# Editing a minibinder against a Synechococcales peptidase-domain protein

The starting design is a 63-residue minibinder that rests mainly its third strand and its helix against the target, a Peptidase S24/S26A/S26B/S26C domain-containing protein from Synechococcales.

Target: MADLPIGEPVPYRQDSLGEDLDLHAALVPNPVCTFYMRVSGNRLRQHGINDGDLMVIDRSVEPCSGHVVVVAHQGSFLLRPLLRQGEQWLLEPVRPGEVAIPLDLEVFDRSGLFGVVVHAVHHLNKPR

Starting design: MRATFTIEDRDDGFIEVVIRIERDDPRIPPTDYPFYYPATEENRANVYAAAERNAAEMVEALQ

A model of the two together, with the target as the first chain:
């Protein structure tokens, strides 16, 4: 591993000449497929998702192992980490005592998986 | 399950669509899901159809 100073910021520079930084275009390439949820609780903190974060969910993104996904379960949308083990897809538990939920993404009956969380927006100076 | 939506043209250059999902169980409060579109002429022309499609897909997923 490189021995970089911990906590030292690196200046950002736009690496494309003549382009303005457009955060909406950069973060939301597919607005018609994108929706937003507010996170409640800290059960996903190890995935960089904190209480009060604004989640950006893109339904056009193909789910992969390691993504946090929105899943429709019992009439509600829930956030869960998605894991592939061999040929099986699983929703990882986020509460004590939960069991992993198998998904069958290889069959066109995908009524449970709705979208991929692509960004978490955390307000550092205005917590809510 | 029932979906309704509102469309608001904001003064910051975006169109906001809020899809409200109401379940048949009255113990579950309604949930609002916002969508944001740049207020281009193409998006203005298509926003109602997109709201209808997204609302229908949400109801289908949540049943």
């Amino acid at each position: 591993m490189a021995d970089l100073p911990i906590g030292e910021p690196v200046p950002y520079r736009q690496d494309s000449l003549g382009e303005d930084l457009d955060l909406h275009a950069a973060l939301v390439p597919n607005p018609v497929c994108t929706f937003y949820m507010r996170v409640s609780g800290n059960r996903l903190r190890q995935h960089g998702i904190n209480d009060g974060d604004l989640m950006v969910i893109d339904r056009s993104v193909e789910p992969c192992s390691g993504h946090v996904v929105v899943v429709a379960h019992q009439g509600s949308f829930l956030l869960r980490p998605l894991l592939r083990q061999g040929e099986q897809w699983l929703l990882e538990p986020v509460r004590p005592g939960e069991v992993a939920i198998p998904l069958d993404l290889e069959v066109f009956d995908r009524s449970g998986l709705f979208g991929v969380v692509v960004h978490a927006v955390h307000h550092l100076n205005k917590p809510r | 399950m029932r979906a309704t939506f509102t469309i608001e043209d904001r003064d910051d250059g975006f169109i906001e669509v809020v899809i409200r999902i109401e379940r048949d169980d009255p113990r579950i409060p309604p949930t609002d899901y916002p969508f944001y579109y740049p207020a281009t002429e193409e998006n203005r022309a298509n926003v109602y159809a997109a709201a209808e499609r997204n609302a229908a897909e949400m109801v289908e997923a949540l049943q």

The binder's third strand, through residues 33 to 38, lies along the target's Thr34, Phe35 and Tyr36. On the binder's helix, Met58, Ala61 and Leu62 cover a patch including target Phe35, Phe77 and Phe114, while Glu57 forms a salt bridge with target Arg59. Every structure and outcome here is computed rather than measured.

Each trial edits the binder, starting from the baseline, the best design so far.

## Trial 1: Phe14Asn

Q: What happens to predicted binding if we go with Phe14Asn?

A: It gets weaker. Phe14, on the binder's second strand, rests against target His24, and the variant has no reliable placement. A small polar amide probably cannot replace that ring contact.

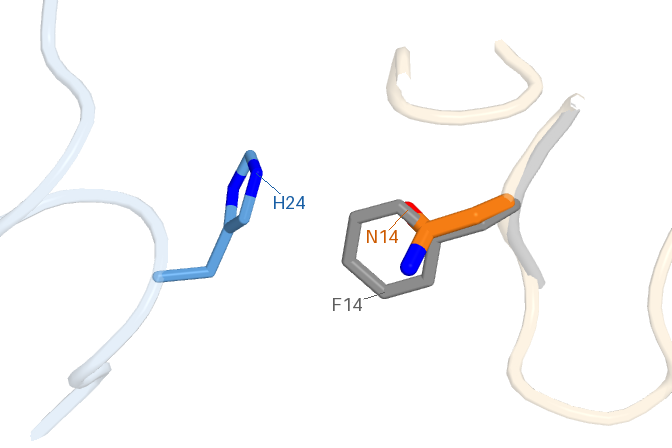
Phe14Asn overlaid on the earlier pose near target His24, with the old side chain gray, the new one orange and target residues blue. Throughout, dashed lines are the polar contacts of just the one model drawn; the discussion ignores those that don't recur across predictions.

## Trial 2: Phe35His and Tyr37Arg

Q: Is predicted binding lower or higher after Phe35His and Tyr37Arg?

A: Lower. In the baseline's third strand, Phe35 touches target Thr34 and Phe35, and Tyr37 touches target Pro31 and Val32. The variant's position is uncertain. Added polarity may suit this largely nonpolar surface poorly, though either edit could be responsible.

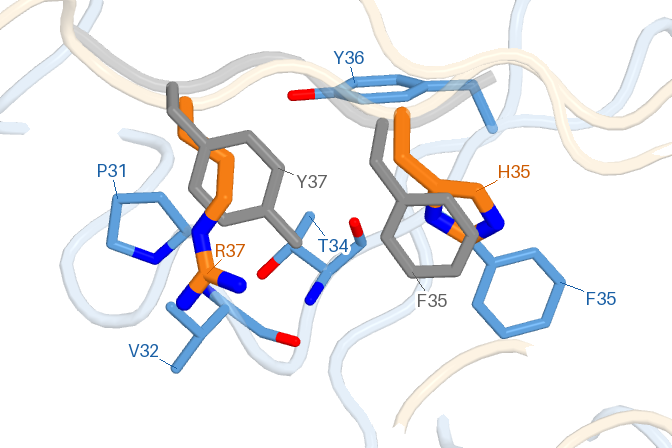
Phe35His and Tyr37Arg overlaid on the earlier pose, with target Pro31, Val32, Thr34, Phe35 and Tyr36.

## Trial 3: Phe14Gln and Ala61Asp

Q: Do Phe14Gln and Ala61Asp strengthen or weaken the modelled complex?

A: They weaken it, leaving no convincing arrangement. One edit again removes the ring beside target His24, and the other puts a charge where the helix meets target Phe114. Either could cost nonpolar contact.

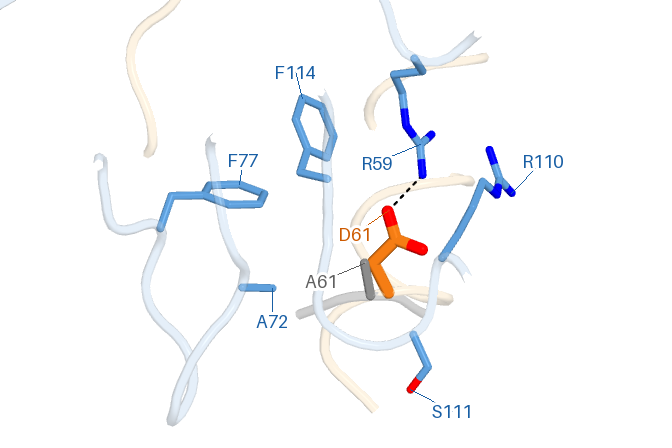
Ala61Asp with target residues including Arg59, Phe77 and Phe114.

## Trial 4: Tyr33Trp and Leu62Gln

Q: How do Tyr33Trp and Leu62Gln alter the way the binder recognises the target?

A: Recognition is predicted to worsen. Binder Tyr33 lies against target Phe35 and Phe77, and binder Leu62 against target Gly75, Ser76 and Phe77. The variant cannot be placed reliably, so crowding by tryptophan and the cost of burying glutamine are only possibilities.

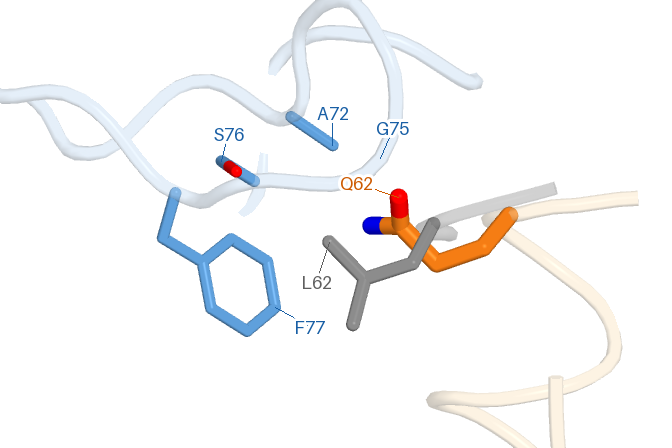
Leu62Gln overlaid on the earlier pose, with target Ala72, Gly75, Ser76 and Phe77.

## Trial 5: Phe35His and Glu57Asp

Q: If we swap in Phe35His and Glu57Asp, does the binder hold on any differently?

A: Yes, it is expected to hold less well, and no clear binding mode emerges. Histidine again brings polarity toward target Phe35, while aspartate, one carbon shorter than glutamate, may struggle to reach target Arg59. The starting design remains the baseline.

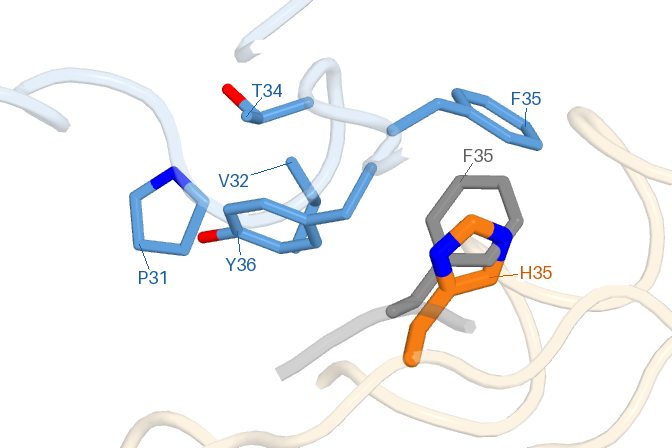
Phe35His with target Pro31, Val32, Thr34, Phe35 and Tyr36.

## Trial 6: Phe35Val and Asn46Glu

Q: How would you describe the impact of Phe35Val and Asn46Glu on binding?

A: Strongly positive in the prediction, and both edits enter the baseline. Binder Val35 keeps the contact with target Phe35 and trades target Thr34 for Met37. On the helix, Glu46 leans on target Val32, where asparagine had no consistent partner.

The binder also shifts. Its Phe14 moves from target His24 to Tyr36, its Ile19 reaches target Phe77, and its Tyr37 leaves target Pro31. Its Tyr33 gives up target Phe35 and gains a hydrogen bond to the backbone of target Phe77. Valine, compact and well suited to strands, may allow a better seating, but neither edit can take the credit alone.

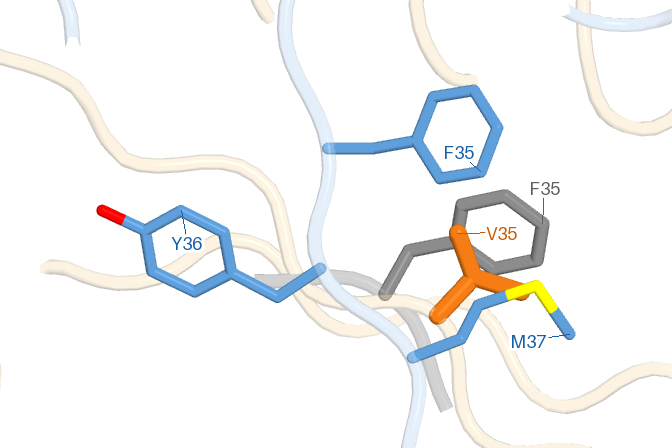
Phe35Val, with the old binder overlaid on the new pose, beside target Phe35, Tyr36 and Met37.

## Trial 7: Met58Ser and Leu62Ile

Q: What happens to predicted binding with Met58Ser and Leu62Ile?

A: It gets much weaker, and the binder's placement becomes unreliable. Binder Met58 spans target Phe35, Phe77 and Phe114, while binder Leu62 fits against target Ala72 and Gly75 to Phe77. Serine probably leaves the rings uncovered, and isoleucine's branching near the backbone may suit the helix less.

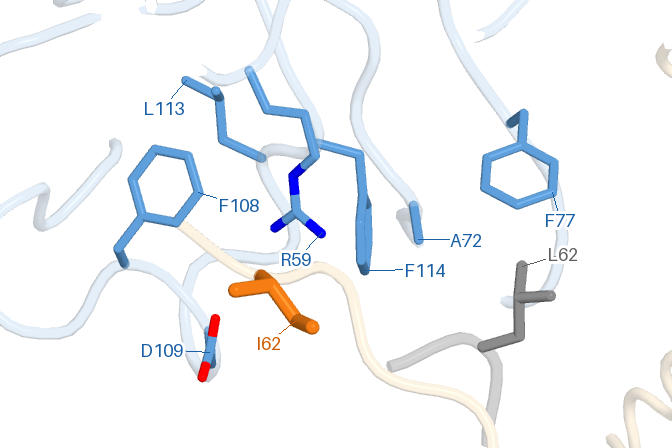
Leu62Ile overlaid on the earlier pose, with target residues including Ala72, Phe77 and Phe114.

## Trial 8: Tyr37Phe

Q: Is predicted binding lower or higher after Tyr37Phe?

A: Higher, and the edit is carried forward. Either ring on this strand lies against target Phe35. Losing the hydroxyl may make the ring easier to bury, but the contacts alone do not explain the gain. Indeed, binder Val47 and Asn54 stop packing against target Val32 and Arg59, respectively.

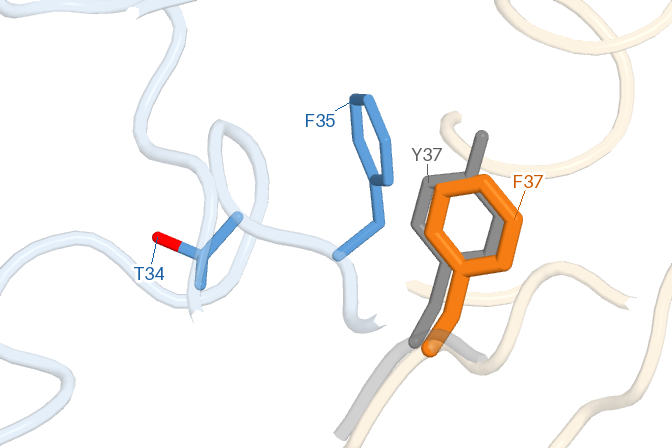
Tyr37Phe beside target Thr34 and Phe35.

## Trial 9: Ala45Glu

Q: Does Ala45Glu strengthen or weaken the modelled complex?

A: It does neither to any clear degree, so the baseline keeps alanine. This helix position makes no lasting target contact with either side chain, which probably explains why a charge is tolerated.

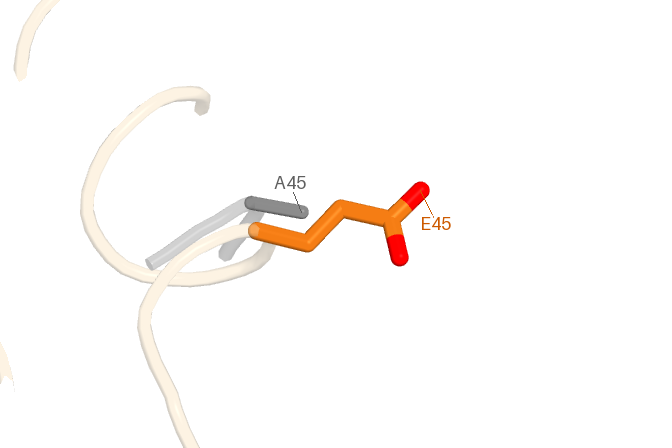
Ala45Glu, with no target residue near enough to draw.

## Trial 10: Ile21Val and Pro38Leu

Q: How do Ile21Val and Pro38Leu alter recognition of the target?

A: Predicted recognition improves, and both edits join the baseline. Binder Pro38 touches target Tyr36, whereas leucine also reaches target His24. On the second strand, Ile21 grazes target Gly75 and Ser76, and valine grazes only Gly75.

Meanwhile, binder Phe14 leaves target Tyr36, and target Phe77 loses both its contact with binder Ile19 and its hydrogen bond with binder Tyr33. Leucine's reach may outweigh these losses, though the edits are not tested separately.

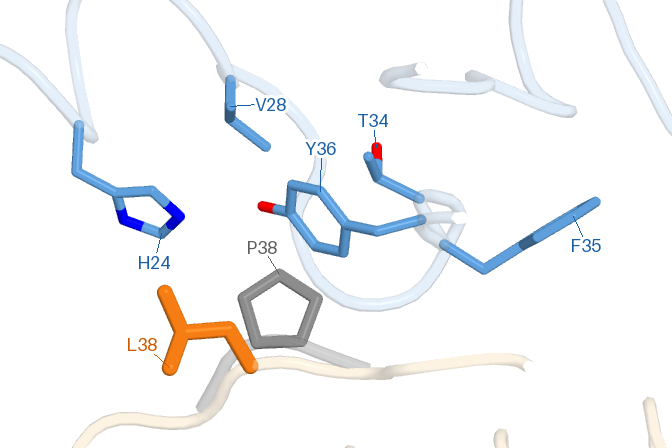
Pro38Leu with target His24, Val28, Thr34, Phe35 and Tyr36.

## Trial 11: Val35Ala and Ala61Ser

Q: If we swap in Val35Ala and Ala61Ser, does the binder hold on any differently?

A: Yes, its predicted grip loosens. Binder Val35 sits against target Phe35 and Met37, but alanine only brushes them and Tyr36. Binder Ser61 still meets target Phe114, now with a polar side chain. Lost bulk in the strand is a plausible cause, although serine and several rearranged contacts elsewhere may contribute.

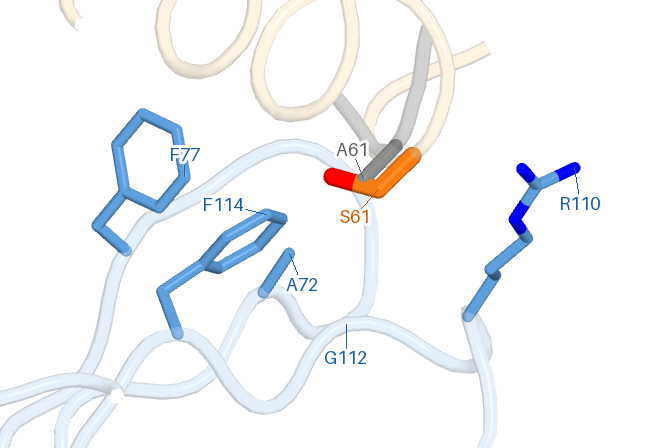
Ala61Ser with target residues including Ala72, Phe77 and Phe114.

## Trial 12: Val35Leu and Glu46Asn

Q: How would you describe the impact of Val35Leu and Glu46Asn on binding?

A: Negative, by the prediction. Leucine keeps valine's partners, target Phe35 and Met37, but asparagine only skims target Val32. A new hydrogen bond from binder Arg23 to the backbone of target Gln74 does not compensate. Glutamate's length may matter, or leucine may fit the strand less well.

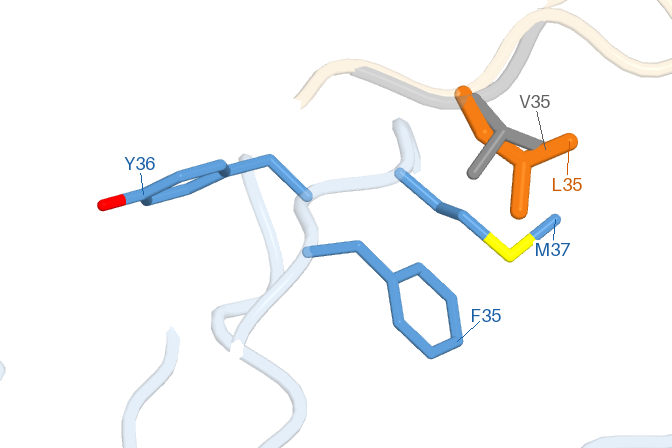
Val35Leu beside target Phe35, Tyr36 and Met37.

## Trial 13: Glu57Tyr

Q: What happens to predicted binding if we go with Glu57Tyr?

A: It gets weaker. Tyrosine preserves the helix's contact with target Phe114 but, being neutral, loses the salt bridge to target Arg59. Binder Ala50 also slips off target Val32. This single edit suggests that the charge pair is worth more here than another ring.

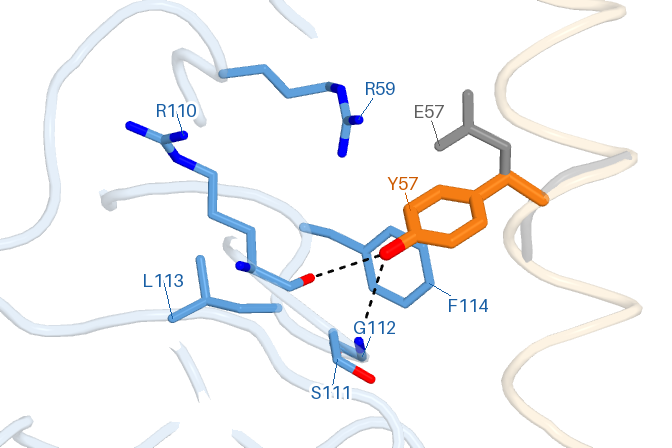
Glu57Tyr with target residues including Arg59, Arg110 and Phe114.

## Trial 14: Phe37Tyr and Met58Leu

Q: Is predicted binding lower or higher after Phe37Tyr and Met58Leu?

A: Much lower. Binder Tyr37 still touches target Phe35, but restores the hydroxyl whose removal helps in trial 8. Binder Leu58 keeps target Phe77 and Phe114 yet misses Phe35, probably because leucine lacks methionine's reach. Both edits may contribute.

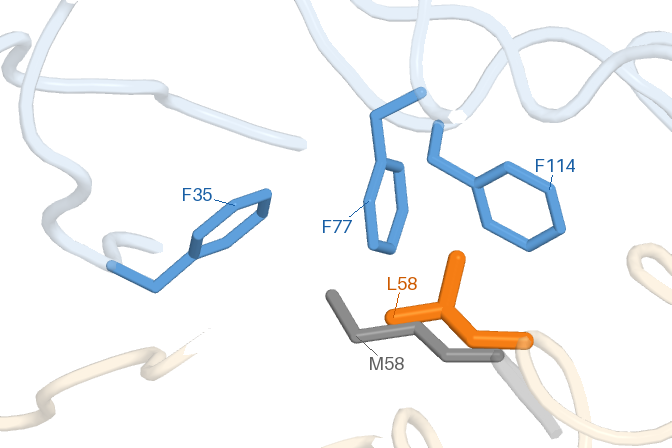
Met58Leu with target Phe35, Phe77 and Phe114.

## Trial 15: Tyr33Val and Met58Trp

Q: Do Tyr33Val and Met58Trp strengthen or weaken the modelled complex?

A: They weaken it greatly. Binder Val33 retains target Phe77 but loses Met37, while binder Trp58 retains target Phe35 and Phe114 but loses Phe77. Binder Ile19 regains target Phe77 without rescuing the design. Valine may be too short, and tryptophan too rigid to fit among all three rings.

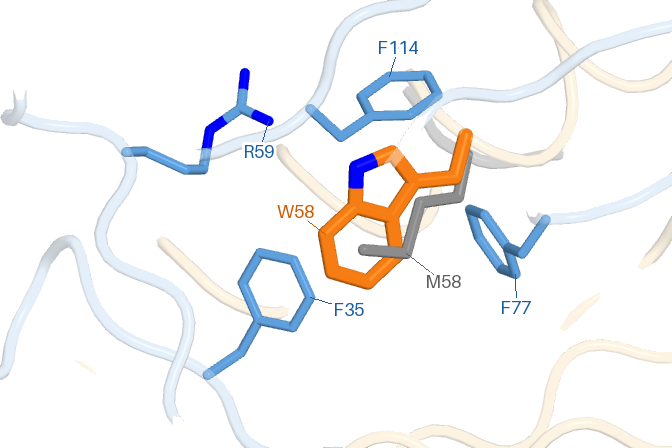
Met58Trp with target Phe35, Arg59, Phe77 and Phe114.

## Trial 16: Phe37Met and Leu38Phe

Q: How do Phe37Met and Leu38Phe alter recognition of the target?

A: Predicted recognition worsens. Binder Met37 keeps target Phe35 and adds Val32, but binder Phe38 loses target His24 and only grazes Tyr36. Binder Tyr33 and Glu57 also part from target Met37 and Phe114, respectively. A ring may fit poorly at position 38, though methionine could share the blame.

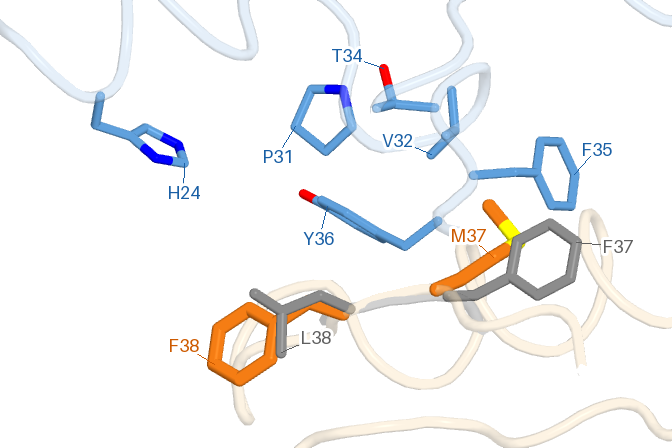
Phe37Met and Leu38Phe with target residues including His24, Val32, Phe35 and Tyr36.

## Ile21Val, Phe35Val, Tyr37Phe, Pro38Leu and Asn46Glu together

The best design overall is the baseline from trial 10, carrying these five edits. It is predicted to bind far better than the start, with a confidently modelled interface.

Final design: MRATFTIEDRDDGFIEVVIRVERDDPRIPPTDYPVYFLATEENRAEVYAAAERNAAEMVEALQ

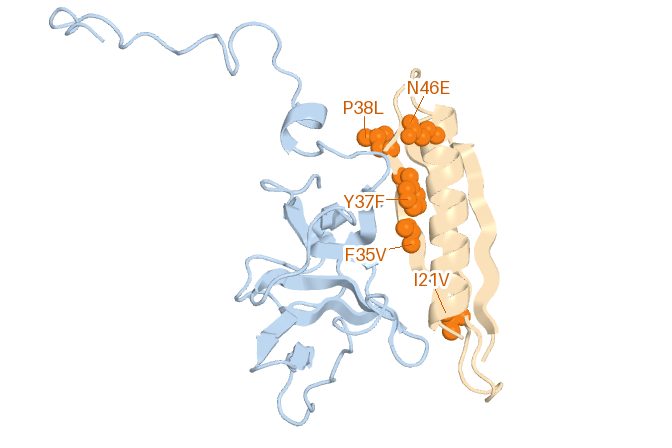
The final complex, with the target pale blue, the binder pale orange and side chains changed from the start as orange spheres.

What does this target want from a binder? The predictions favor a largely nonpolar strand beside the target's own, with a backbone hydrogen bond joining binder Tyr36 to target Tyr36. Along that binder strand, they favor Tyr33 spanning target Met37 and Phe77, compact Val35 and hydroxyl-free Phe37 against target Phe35, and Leu38 reaching target His24 and Tyr36.

On the binder's helix, they favor flexible Met58 across target Phe35, Phe77 and Phe114, with nonpolar Ala61 and Leu62 nearby, acidic Glu57 opposite target Arg59, and Glu46 reaching target Val32.

They disfavor neutral tyrosine at binder position 57, polar replacements at nonpolar contacts (including Phe14 in the starting design), and size changes that surrender existing partners. The preferences at binder positions 14, 37 and 57 rest on single edits, while those drawn from paired edits are less certain.